Shaping a nanobody against a DUF4156 protein from Polaromonas

The target is a DUF4156 domain-containing protein from Polaromonas, and the sequence used may be just one domain of it.

Target sequence: MAGLAALLSACVAPGSQLESPPQTVQLDGHAYRVEQITASTWSAQAPRHLPDGPQKKANLVRAIEKASSCKVTDSSYGAGGVALNAQVDCGSRLKN

The binder is a nanobody of 124 residues with three binding loops, CDR1 to CDR3.

Starting sequence: QVQLQESGGGLEQAGDSLRLSCAASGLTVSDYDMGWFRQAPGKEREFVAYIDWSGGITYYTNSVKGRFTISRDNAKNTVYLQMNSLKPEDTAVYYCARYLIGGDYSDESNVRYWGQGTQVTVSS

Backbone model:
Amino acid sequence: MAGLAALLSACVAPGSQLESPPQTVQLDGHAYRVEQITASTWSAQAPRHLPDGPQKKANLVRAIEKASSCKVTDSSYGAGGVALNAQVDCGSRLKN
Amino acid sequence: QVQLQESGGGLEQAGDSLRLSCAASGLTVSDYDMGWFRQAPGKEREFVAYIDWSGGITYYTNSVKGRFTISRDNAKNTVYLQMNSLKPEDTAVYYCARYLIGGDYSDESNVRYWGQGTQVTVSS
């Protein structure tokens, strides 16, 4: 229990860690932005100019799956269909 | 850890100007949509101003349009709220916010990180 170890713990500045920037996934010539929220929860945003439709919605799912390397298992679209929030399943990733 | 630290609040007279700053650490402000909310005594926290991650899109609540301006300085990793023509109704604690990507800018459930708040008091 050296005072140096206690100082090291006290000197750690949790707010100094840089959060990873959003990822960009190119799909159908458009850049989708993707952010991990928790270990299993992700968000994606389509370009604002894209019209609503099944292709944009499918690409939001594909953007999350490509960025996370996991399968989307549950999702909900934000207002206007611009964003998607999703749960992913990465399998037994830690135990094997 | 992400931290948003507001500063610049104080006591002002009606008609005065004040600039709030929100210094970020643990994130790069130009990667995210950012905003300001405020909470007056006894009231719900309400949306004030929004700036998107590109810096090209801004929105304001109706009561502050033409008087308040949101901006940012990417080199200082800081978001600003310039408040001109202050009114007693602007008295509140002002909070800096980092939004989840996407989502409705006026909905505080889309805010992932909040600052601690800075008090602005405007007397008549």

The target site includes helical G15 and S16, a loop from Q17 to P22, strand residues R33 to E35, S43 to Q45 and A83, and loop residues I37 and R48. Numbering is sequential along each chain rather than by an antibody scheme. All structures and outcomes here are computed predictions, not experimental measurements. Each round mutates the best design so far, called the parent.

Round 1. According to the prediction, R to M at position 98 with R to Y at position 112 makes the binder worse at holding the target. Both mutations remove positive charge from CDR3. Neither the starting design nor the variant can be placed reliably on the target, so contacts offer no explanation.

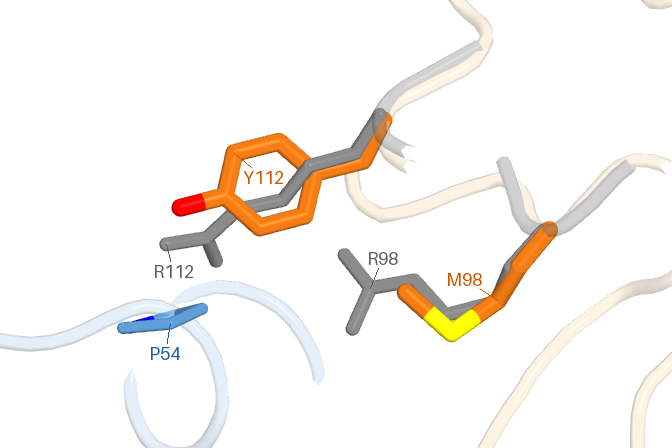
R to M at 98 and R to Y at 112 near target P54, with the old binder laid onto the new pose (old side chains gray, new orange, target residues blue). The close-ups each come from a single predicted structure, whose polar contacts are dashed; only those that persist from model to model count as bonds in the text.

Round 2. With W to Y at position 53 and I to H at position 101, predicted binding suffers. CDR2 gets a smaller ring and CDR3 a polar one, but the placement remains too uncertain to blame either.

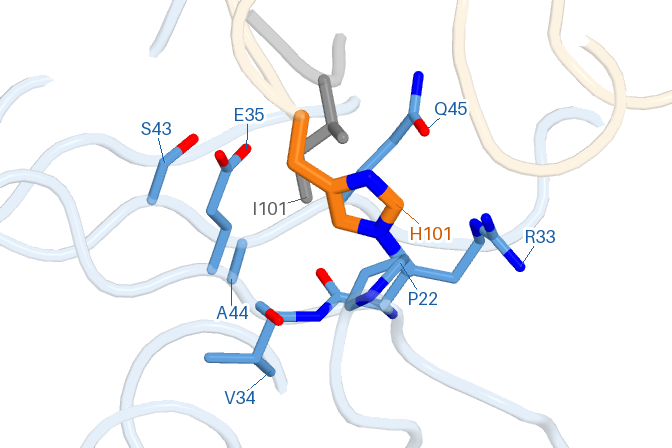
I to H at 101, with target P22, R33 to E35 and S43 to Q45.

Round 3. The variant with G to E at position 102 and R to L at position 112 is expected to bind less tightly than the parent. CDR3 becomes more negative and loses a flexible glycine. Again there are no dependable contacts to interpret, and the starting design remains the parent.

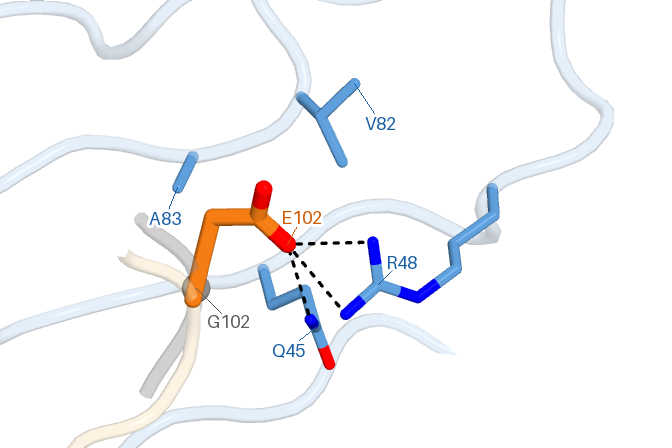
G to E at 102, with target Q45, R48, V82 and A83.

Round 4. According to the prediction, G to H at position 26 makes the binder better at holding the target. A credible pose emerges, in which H26 of CDR1 forms a backbone-to-backbone hydrogen bond with target E19. Glycine can make such bonds too, so the gain may come from restricting the loop's flexibility. This variant becomes the parent.

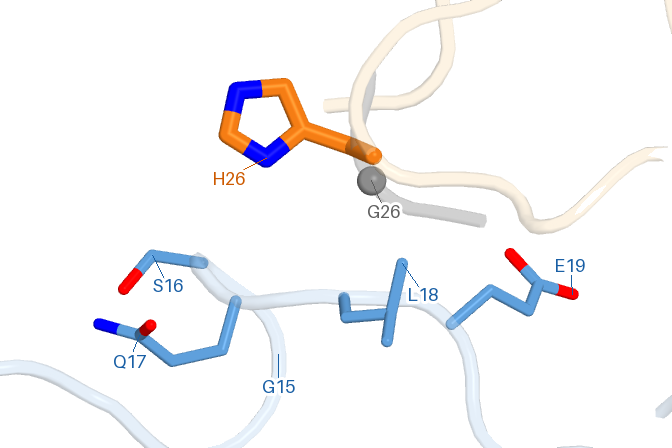
G to H at 26, with target G15 to E19.

Round 5. With I to N at position 101 and R to D at position 112, predicted binding suffers badly. In the parent, I101 nestles among target P22, R33, V34, E35, S43 and A44, while R112 rests against target I37. The variant has no reliable placement. A polar amide may suit that enclosed spot poorly, though the charge reversal could also be responsible.

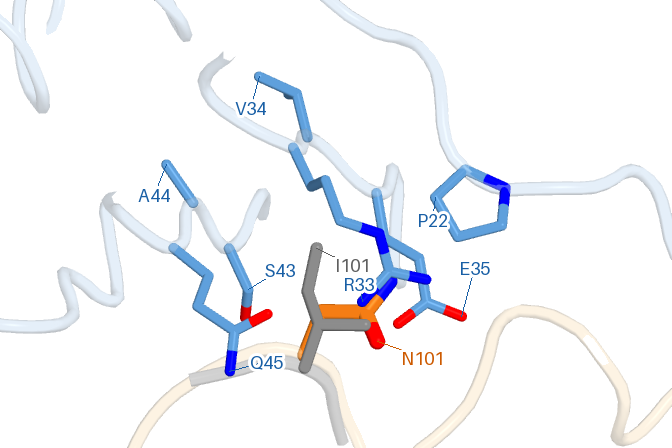
I to N at 101, with the variant laid onto the earlier pose beside target P22, R33 to E35 and S43 to Q45.

Round 6. The variant with I to D at position 57 and I to Y at position 101 is expected to bind far less tightly than the parent. I57 in CDR2 only grazes target R48, whereas I101 is closely surrounded. Crowding by tyrosine is a plausible cause, but the pose becomes uncertain and the two effects cannot be separated.

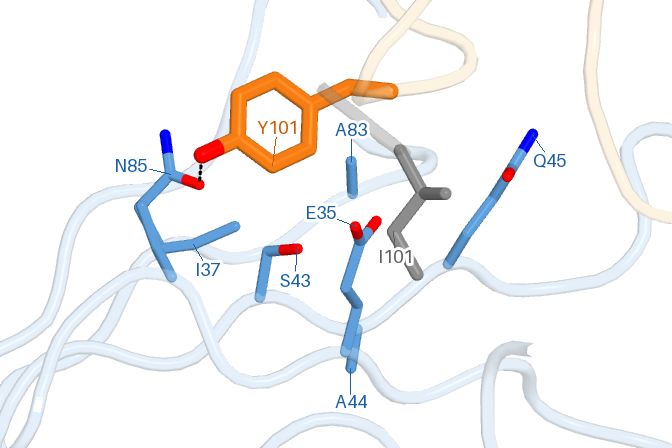
I to Y at 101, with target E35, I37, S43 to Q45, A83 and N85.

Round 7. According to the prediction, G to R at position 102 with R to T at position 112 makes the binder much worse at holding the target. The parent's G102 lightly brushes target Q45 and A83, where arginine may not fit, and threonine may be too short to reach target I37. The variant gives no trustworthy pose to confirm either idea.

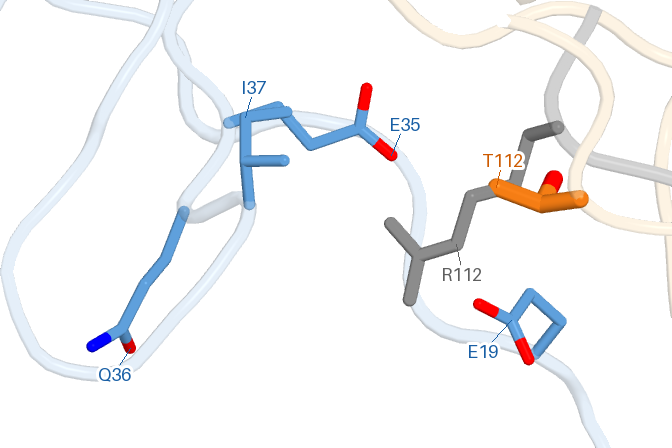
R to T at 112, with target E19 and E35 to I37.

Round 8. With T to V at position 28 and D to N at position 52, predicted binding suffers. The original residues make only glancing contact with target L18 and R48, respectively, yet the placement becomes doubtful. Both mutations preserve shape, so the lost hydroxyl or the lost negative charge near R48 may matter.

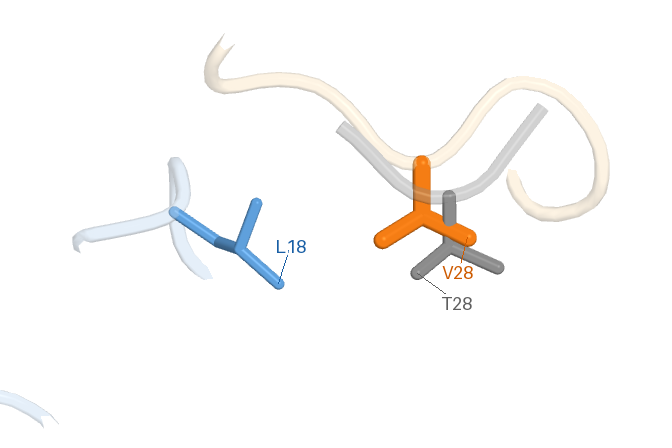
T to V at 28, with target L18.

Round 9. The variant with L to M at position 100 and R to D at position 112 is expected to bind far less tightly than the parent. Both original side chains lie against target I37, and the variant cannot be placed reliably. Every replacement of R112 so far accompanies a loss, although always alongside a second mutation.

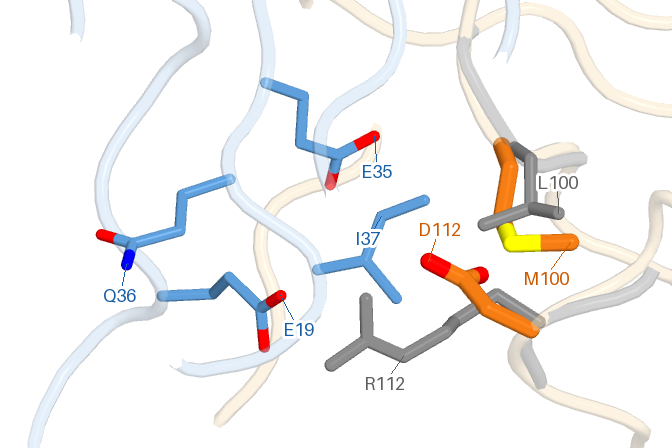
L to M at 100 and R to D at 112, with the variant laid onto the earlier pose beside target E19 and E35 to I37.

Round 10. According to the prediction, D to L at position 31 with D to E at position 33 makes the binder worse at holding the target. The parent's D31 touches target P21 and P22 and has a backbone hydrogen bond with target R33, while its D33 just reaches target Q45. The variant's pose is uncertain, leaving the cause unresolved.

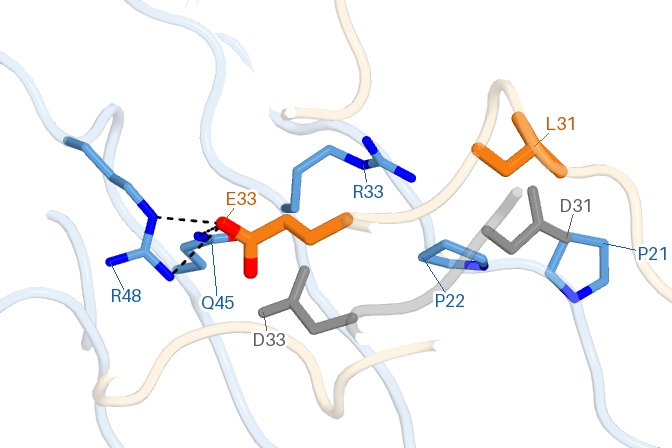
D to L at 31 and D to E at 33, with target P21, P22, R33, Q45 and R48.

Round 11. With L to F at position 27 and Y to L at position 32, predicted binding suffers severely. In the parent, L27 leans on target E19, and Y32 lies against target P22 while hydrogen bonding to the backbone of target S20. No dependable pose survives. Leucine may miss the ring's contact with proline, or phenylalanine may crowd E19.

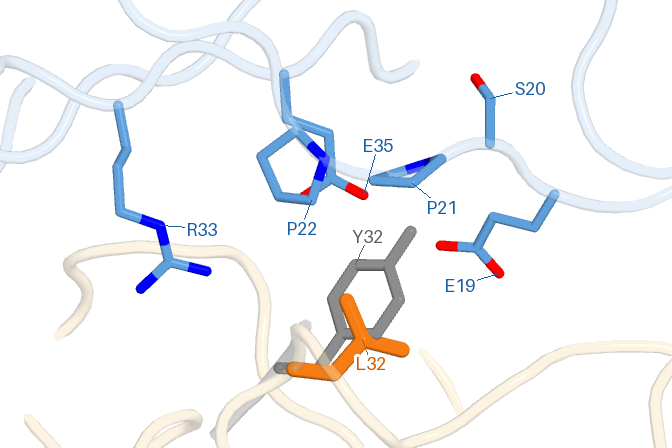
Y to L at 32, with target E19 to P22, R33 and E35.

Round 12. The variant with D to Y at position 31 and I to V at position 101 is expected to bind more tightly than the parent. Y31 keeps the contacts of D31, now offering the prolines an aromatic face. V101 still touches target P22, R33 and E35 and gains backbone hydrogen bonds with target E35 and S43, perhaps because a shorter side chain allows closer approach. Either mutation may be responsible, and both are carried forward.

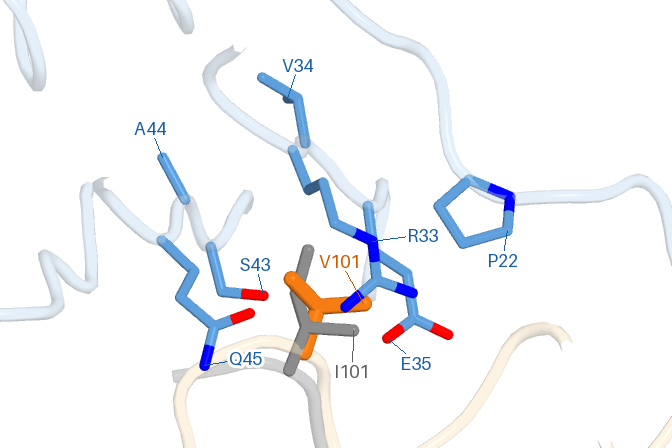
I to V at 101, with target P22, R33 to E35 and S43 to Q45.

Round 13. According to the prediction, Y to I at position 31 makes the binder worse at holding the target. I31 retains the contacts with target P21 and P22 and the backbone bond with target R33, so no lost contact explains the result. A flat ring probably suits the prolines better than a branched chain does.

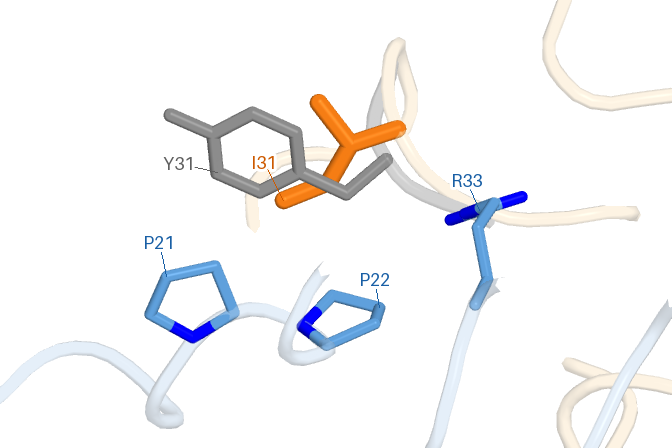
Y to I at 31, with target P21, P22 and R33.

Round 14. With Y to W at position 32 and W to F at position 53, predicted binding improves. W32 gives up the hydrogen bond to target S20 but spreads across target P21, P22 and E35, while F53 preserves the contact with target R33. Binder Y31 and V101 lose touch with P22, and binder H26 shifts from target Q17 to S16. The broader ring at 32 may help, though neither mutation is tested alone. Both enter the parent.

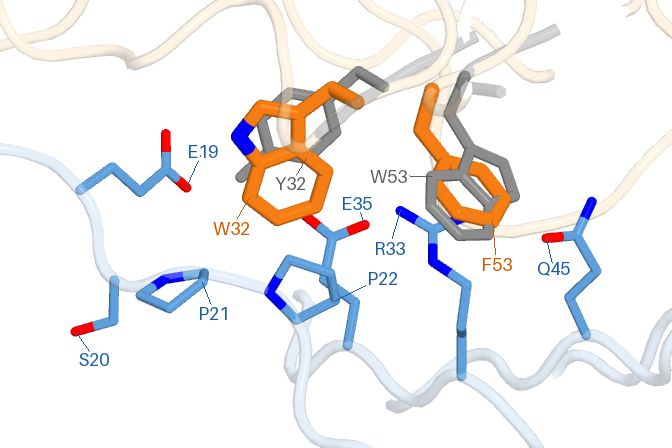
Y to W at 32 and W to F at 53, with target E19 to P22, R33, E35 and Q45.

Round 15. The variant with H to L at position 26 and L to I at position 27 is expected to bind about as well as the parent. L26 loses the contact with target S16 but keeps the backbone bond to target E19, and I27 still lies against E19. This suggests that the backbone at 26 matters more than the histidine ring. The parent is retained.

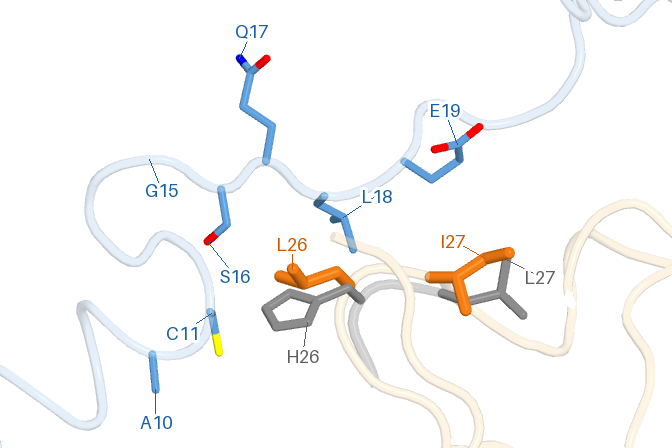
H to L at 26 and L to I at 27, with target A10, C11 and G15 to E19.

Round 16. According to the prediction, Y to H at position 113 makes the binder better at holding the target. Y113 in CDR3 presses against target E19 and hydrogen bonds to it, whereas H113 hardly reaches it. Those losses do not explain the gain, although binder I57 now settles against target R48, hinting at a small repositioning. H113 is kept.

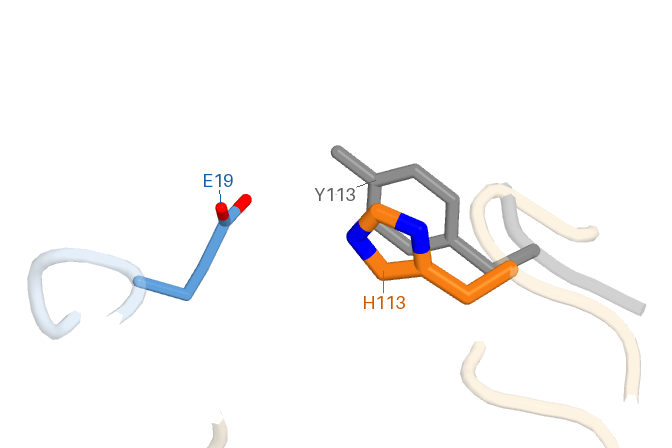
Y to H at 113, with target E19.

Round 17. With V to L at position 101, predicted binding suffers. L101 reaches target V34 but loses target P22, and the backbone hydrogen bonds with target E35 and S43 give way to a bond with target Q45. New contacts from binder Y31 to target P22 and binder D33 to target Q45 do not compensate. The longer side chain probably displaces the loop, and valine stays.

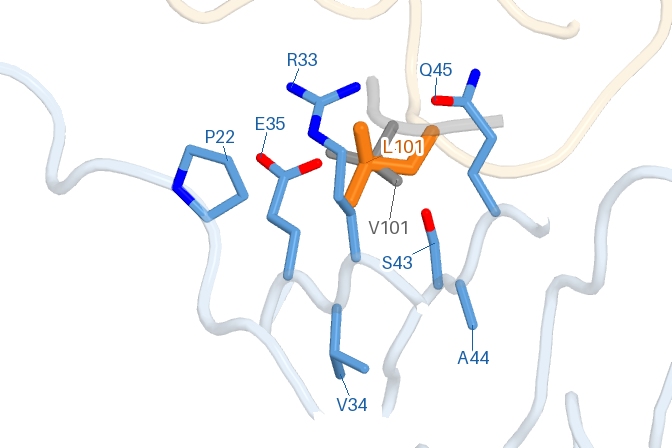
V to L at 101, with target P22, R33 to E35 and S43 to Q45.

The best design comes from round 16 and carries H26, Y31, W32, F53, V101 and H113. It is predicted to bind far better than the start, with moderate confidence in its interface.

Final sequence: QVQLQESGGGLEQAGDSLRLSCAASHLTVSYWDMGWFRQAPGKEREFVAYIDFSGGITYYTNSVKGRFTISRDNAKNTVYLQMNSLKPEDTAVYYCARYLVGGDYSDESNVRHWGQGTQVTVSS

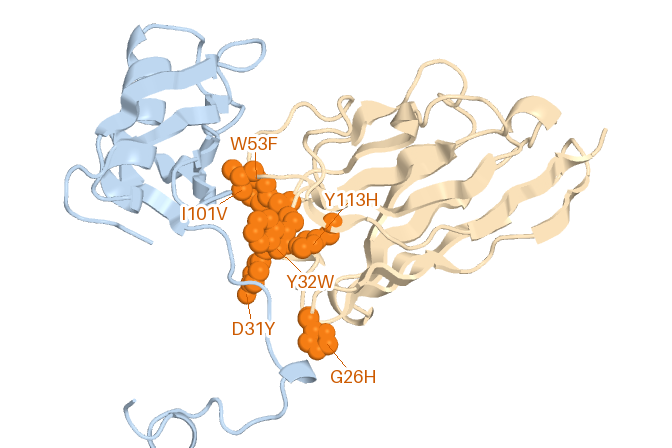
The final complex, with the target pale blue, the binder pale orange and side chains that differ from the start as orange spheres.

The predictions favor aromatic side chains at binder positions 31 and 32, facing target P21 and P22, and a compact valine at 101, whose backbone bonds to target E35 and S43. They favor a non-glycine residue at 26 and an aliphatic one at 27, both meeting target E19, with histidine preferred to tyrosine at 113.

In the final model, binder R98 forms salt bridges with target E19 and E35, and binder D52 forms one with target R48, supported by binder Y50 and I57. Binder F53 covers target R33, and binder L100 covers target I37. These pairings look worth preserving, though none is tested singly. The predictions argue against isoleucine at 31 and leucine at 101. More tentatively, because the evidence comes from paired mutations, they discourage polar or bulky residues at 101, losing the ring at 32, and replacing G102 or R112.